Designing a minibinder against a bacterial nucleotidyl transferase domain

The binder covers an exposed helix of the target, along with the loop and strand that follow it. Charged side chains crowd one end of the helix, leucines and glycines fill its middle, and a phenylalanine sits just beyond it. The target is a bacterial polymerase nucleotidyl transferase domain-containing protein, possibly a single domain of it.

Target sequence: MAKARQEIKRIIKRYAIELEKLGIITKKIMIYGSYAKGHPREGSDIDLLVISEDFKGRNLRERLEILGLAAGRVFEPIEARGYTEEEIIDKERGSFLDEIVTNGIAVSL

Starting binder, 69 residues: SELERDVISLLEELAKNRPERGKYYFKYVVRRLIPYYSDETVDEIISIFRKYLPPEEAEELVREIREVR

Predicted structure:
Amino acid sequence: MAKARQEIKRIIKRYAIELEKLGIITKKIMIYGSYAKGHPREGSDIDLLVISEDFKGRNLRERLEILGLAAGRVFEPIEARGYTEEEIIDKERGSFLDEIVTNGIAVSL
Amino acid sequence: SELERDVISLLEELAKNRPERGKYYFKYVVRRLIPYYSDETVDEIISIFRKYLPPEEAEELVREIREVR
Repeated sequence: MAKARQEIKRIIKRYAIELEKLGIITKKIMIYGSYAKGHPREGSDIDLLVISEDFKGRNLRERLEILGLAAGRVFEPIEARGYTEEEIIDKERGSFLDEIVTNGIAVSL
Repeated sequence: SELERDVISLLEELAKNRPERGKYYFKYVVRRLIPYYSDETVDEIISIFRKYLPPEEAEELVREIREVR
């Protein structure tokens, strides 16, 4: 059974707390992928876009470590991408990132 | 990076105390980081699996590590 929306919200709140412990204060988190499209299956990843100015100056390896360590600490199948607001603003029209920003679901924290 | 030790320490804790969580954490987190890690760090990861998991499960994960190297 795929996770309900309210459970996803609780998971994301726990994830944001773990990110904060690692120095990433989240400005905004968006859900994309199957949970955003309404067709999740049991075992589906929770696909998240994390927006934070604390990613500034951190390369891909560092972002993967931070995002992954937090996911491991909450023990949920979170697959996250991390960007600064400037990177979101500078996104290429029609890109994957543009699609997420346009069609993803913002999570109230 | 500074977080490499924290990533590996969590893997060891999970492999030891919550092995199903450890295998999950490997597949969703650690595997993506293997290309960035040194041979010594990868050997440490292999040692963790061999120390704490049943041999058949440990060797399956070692094969997955070799696939991404």

The binder meets this surface with its first two helices and adjoining loops. All structures and outcomes here come from computation, with nothing measured in the laboratory. Each mutant is made from the running best, initially the starting binder, and compared with it.

What happens with L10I and E40D? Binder Leu10, in the first helix, rests on target Leu69 and Gly72, while Glu40, in the third, has no steady partner. Predicted binding is about the same, so neither mutation is kept. Ile10 reaches the same residues, suggesting that either hydrophobic shape fits.

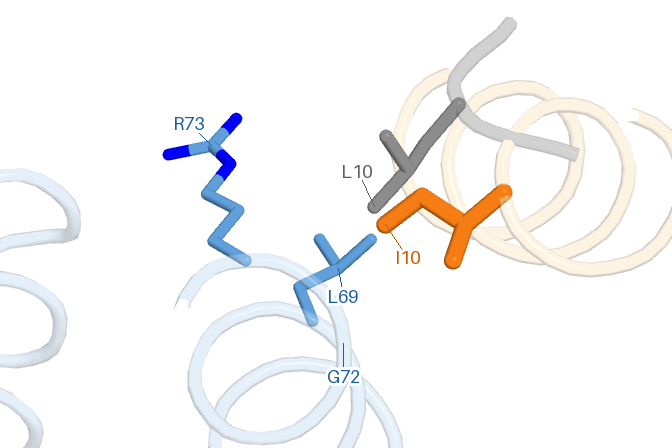
L10I beside target Leu69, Gly72 and Arg73, with the old side chain gray, the new one orange and target residues blue. In every panel, a dashed line is a polar contact in that particular model; the discussion ignores those that don't recur across predictions.

What do Y25F and Y36L do in the second helix? Binder Tyr25 lies on target Gly72, and Tyr36 touches target Arg61, with a backbone hydrogen bond. The mutant is predicted to bind better and becomes the running best. Both partners are retained without that bond, while binder Leu3 and Tyr37 gain packing against target Glu62 and Glu65, respectively. Less polar side chains may settle more snugly, though neither can be credited alone.

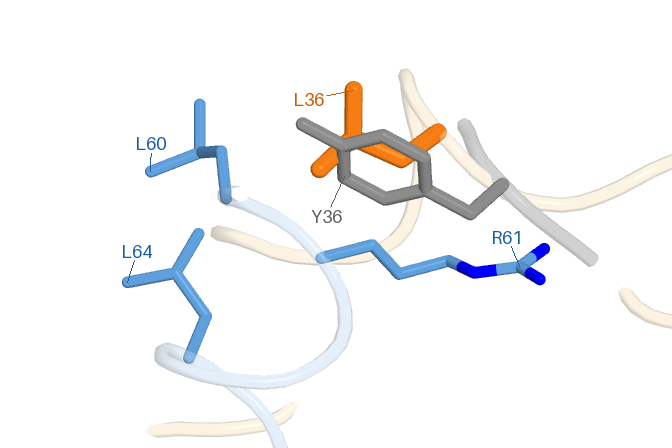
Y36L with target Leu60, Arg61 and Leu64.

How does L33A fare together with L36Y? Binder Leu33 covers target Leu64 and Glu65, and Leu36 leans on target Arg61. Predicted binding is far weaker, with no reliable placement of the binder. Since the starting design tolerates Tyr36, losing the bulk of Leu33 is the likelier cause.

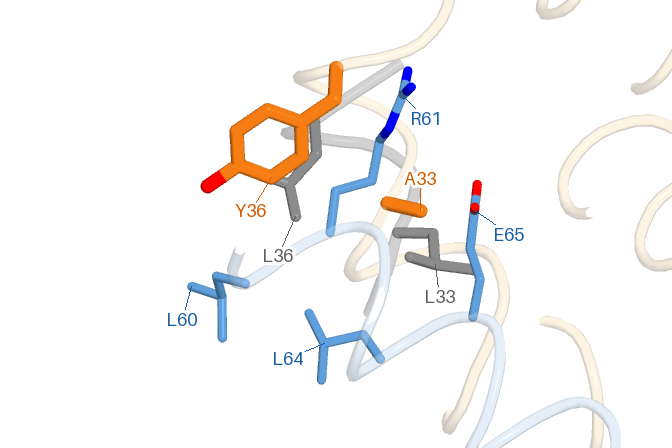
L36Y and L33A with target Leu60, Arg61, Leu64 and Glu65.

What if D6M replaces the first-helix aspartate lying against target Leu69? This is predicted to boost binding and is carried forward. Met6 touches the same leucine, which probably prefers a flexible hydrophobic neighbor to a charge that needs water.

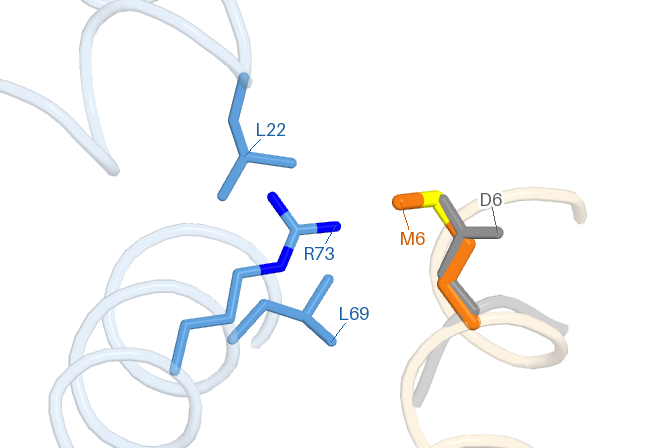
D6M with target Leu22, Leu69 and Arg73.

What follows from V29T and L33M? Binder Val29 sits over target Gly68, one turn from Leu33 on target Leu64 and Glu65. The pair is predicted to diminish binding greatly. Thr29 keeps its partner, but Met33 loses target Leu64, and binder Tyr37 stops packing against target Glu65. A buried hydroxyl, a poorer fit at position 33, or both could be responsible.

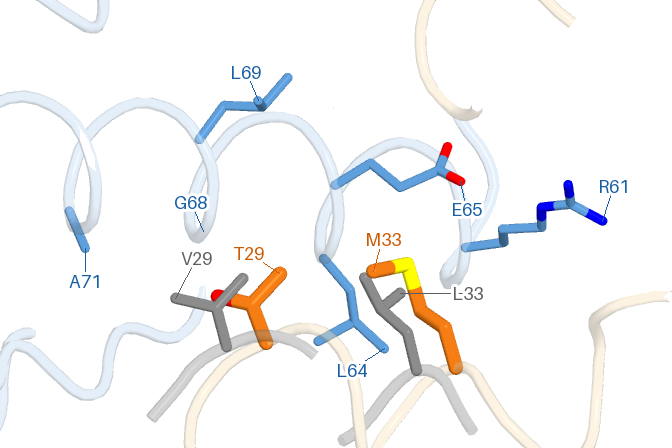
L33M and V29T with target Arg61, Leu64, Glu65, Gly68, Leu69 and Ala71.

How does V7L affect the spot where the binder's first helix meets target Glu65 and Leu69? The mutant comes out behind in the prediction. Leu7 keeps both contacts, but binder Leu10 loses target Leu69, so the longer side chain may crowd its neighbor.

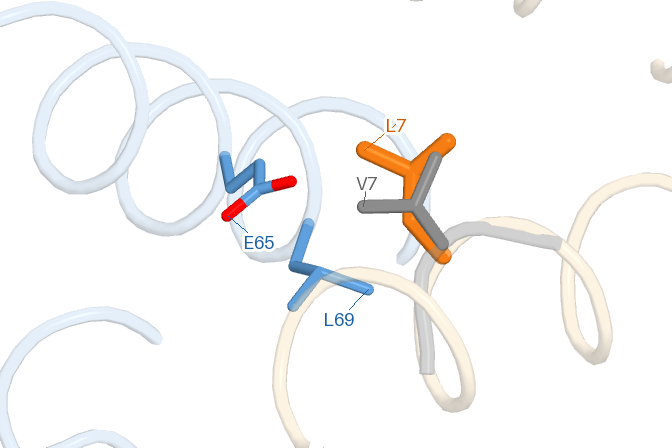
V7L with target Glu65 and Leu69.

What about L33I with Y37D? Binder Leu33 contacts target Leu64 and Glu65, and Tyr37, in the following loop, lies against target Arg61 and Glu65, hydrogen bonding to the latter. The mutant is predicted to bind far worse, and its position on the target becomes uncertain. Aspartate could be repelled by target Glu65, and isoleucine may fit poorly.

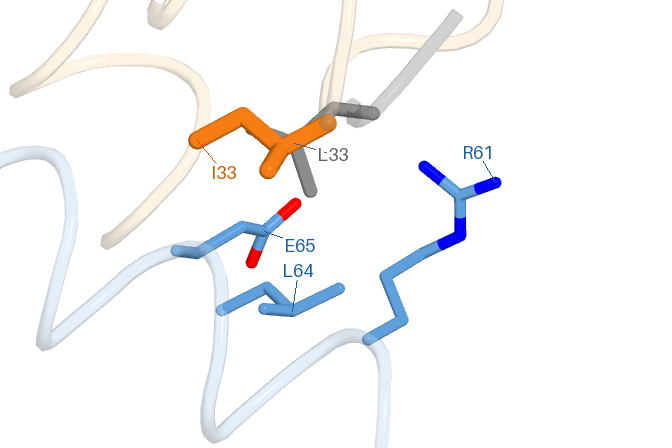
L33I with target Arg61, Leu64 and Glu65.

What does reversing a charge with R21E do, where the binder's second helix touches target Phe75? Predicted binding is essentially unchanged, and Arg21 stays. Glu21 also meets the ring, suggesting that the sign of the charge matters little.

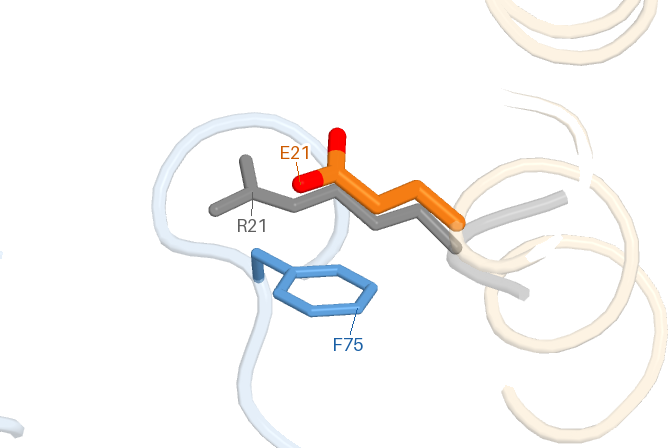
R21E with target Phe75.

How do M6D and R21L combine, given that Met6 touches target Leu69 and Arg21 target Phe75? They are predicted to impair binding. Both contacts persist, but binder Tyr24 leaves target Phe75 and binder Tyr28 loses its hydrogen bond to target Asp45. Given the result for D6M alone, the returning aspartate is the likely cause.

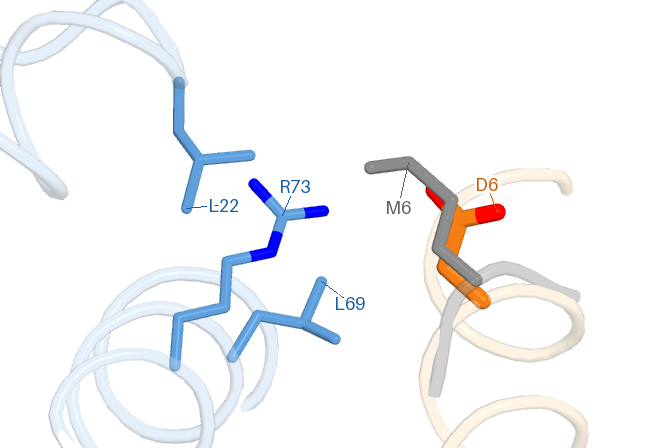
M6D with target Leu22, Leu69 and Arg73.

What comes of E4Q, in the first helix? Binder Glu4 forms a salt bridge with target Arg61 but also lies near the negative charge of target Glu65. The prediction is about level, so the running best stands. Gln4 only grazes both residues, and the lost attraction may offset the relieved repulsion.

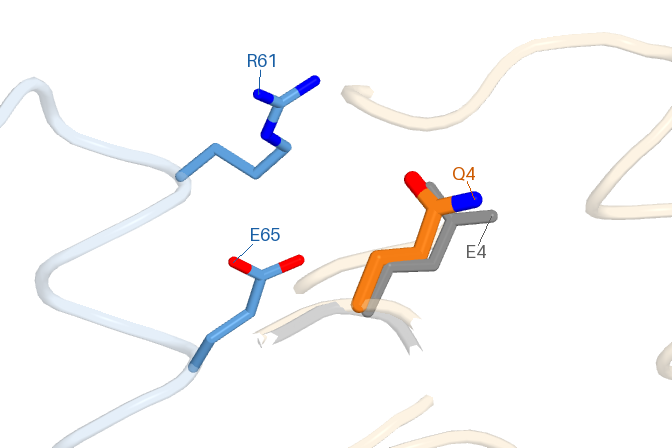
E4Q with target Arg61 and Glu65.

What if R21F and L36Q alter both ends of the second helix, where Arg21 meets target Phe75 and Leu36 target Arg61? Predicted binding hardly moves, and neither is kept. Both partners remain, and Gln36 adds a backbone hydrogen bond. Binder Leu14 and Arg18 reach target Phe75 as Tyr24 leaves it, so gains and losses may cancel.

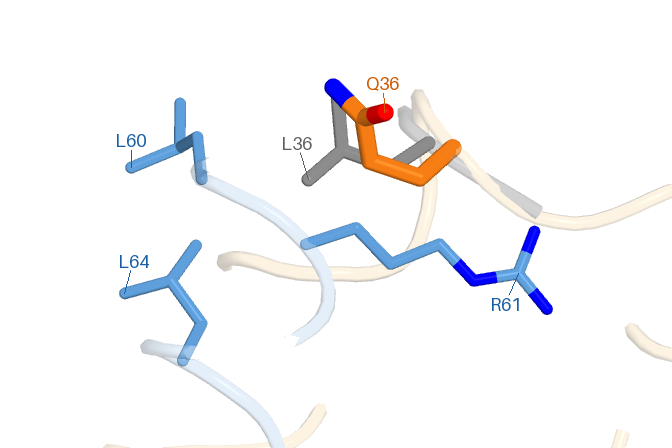
L36Q with target Leu60, Arg61 and Leu64.

How do Y28V and R32W change the second helix's hold? Binder Tyr28 touches target Pro77 and hydrogen bonds to target Asp45, while Arg32 bonds to the backbone of target Ala80. Predicted binding is weaker. Val28 merely brushes target Ile78 and Trp32 finds no steady partner, so the lost polar contacts and packing probably both matter.

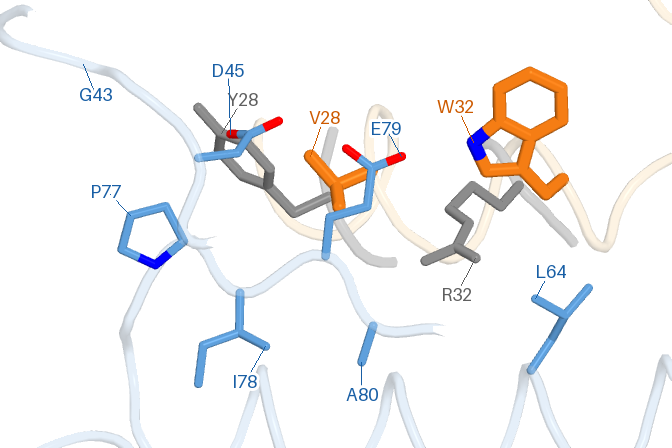
Y28V and R32W with target residues including Asp45, Pro77, Ile78 and Ala80.

And if R32W is paired with Y37Q? Arg32 bonds to target Ala80, and Tyr37 spans target Arg61 and Glu65. This mutant comes out far behind in the prediction, with no dependable bound arrangement. The previous mutant also carries Trp32 and suffers less, which points to the loss of Tyr37.

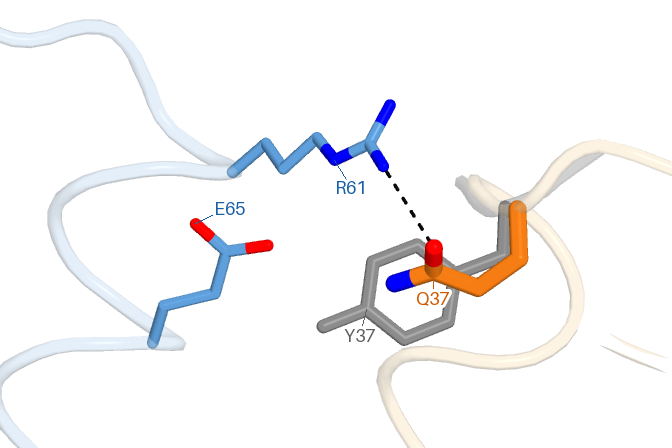
Y37Q with target Arg61 and Glu65.

What do R21W and S38P bring? Binder Arg21 rests on target Phe75, while the binder's loop residue Ser38 makes no lasting contact. The pair is predicted to improve binding and joins the running best. Trp21 spans target Phe75 and Glu76, binder Leu14 and Arg18 gather on the same phenylalanine, and Pro38 skims target Arg61. Broader packing or a stiffer loop could explain the gain.

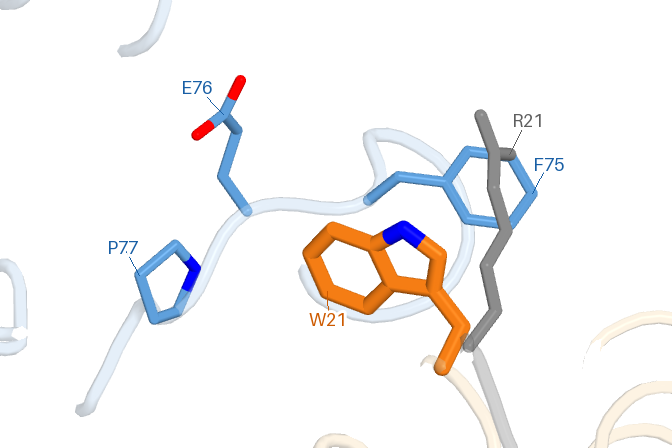
R21W with target Phe75, Glu76 and Pro77.

How does the center respond to V29L and L33D? Binder Val29 covers target Gly68, and Leu33 now contacts target Arg61, Leu64 and Glu65. The mutant is predicted to bind much worse and cannot be placed with confidence. Aspartate would probably bury a charge beside target Glu65, and leucine may be too large over the glycine.

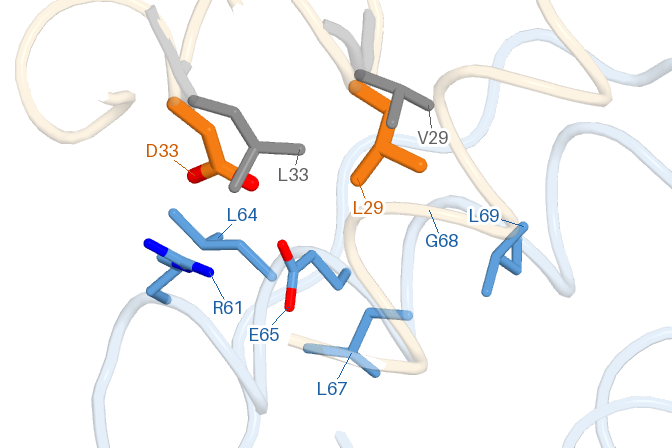
L33D and V29L, laid onto the earlier design's pose, with target Arg61, Leu64, Glu65, Leu67, Gly68 and Leu69.

What results from E4W and F25H, which replace the salt bridge to target Arg61 and the ring on target Gly72? Predicted binding is similar, and the running best is unchanged. Both new side chains make only glancing contact, so the contacts do not explain the tolerance.

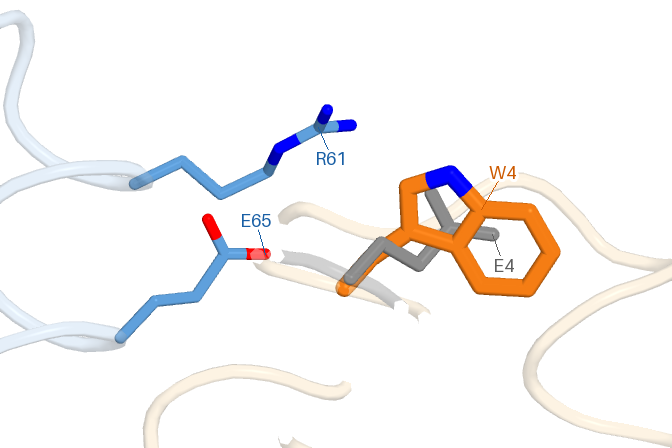
E4W with target Arg61 and Glu65.

What happens when L14F and W21E shift aromatic bulk from the second helix to the first? Binder Leu14 touches target Phe75, and Trp21 touches target Phe75 and Glu76. The mutant comes out ahead in the prediction, and both mutations are kept. Phe14 covers target Gly72 and Phe75, and Glu21 still meets the latter, although binder Glu4 loses its salt bridge. The new ring plausibly fills the space above the glycine, but it is not tested alone.

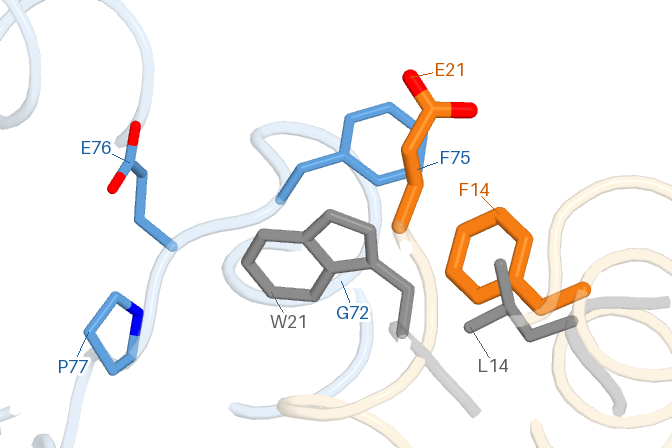
W21E and L14F with target Gly72, Phe75, Glu76 and Pro77.

That mutant is the best overall. It differs from the start by D6M, L14F, R21E, Y25F, Y36L and S38P, and is predicted to bind far better, with a confidently modelled interface.

Final binder: SELERMVISLLEEFAKNRPEEGKYFFKYVVRRLIPLYPDETVDEIISIFRKYLPPEEAEELVREIREVR

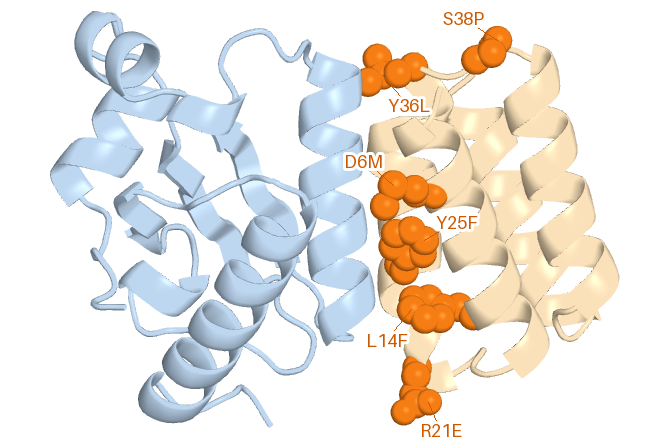
The final complex, with the target pale blue, the binder pale orange and side chains that differ from the start as orange spheres.

The predictions favor close hydrophobic cover of the target helix: binder Val29 over target Gly68, Leu33 against target Leu64 and Glu65, and Met6 and a compact Val7 beside target Leu69. Binder Tyr37 adds a ring and a hydrogen bond at target Glu65. Every mutant altering Leu33 or Tyr37 falls far behind in the prediction, though each carries a second mutation. The best design also places Phe14 and Phe25 around target Gly72, sets Leu36 against target Leu60 and Arg61, and keeps Tyr28 and Arg32 for polar contacts.

Binder positions 4 and 21 accept varied side chains. The predictions argue against aspartate at position 6, extra bulk at 7, removing the hydrogen bonding groups at 28 and 32 together, and shrinking, reshaping or charging the cluster at 29, 33 and 37.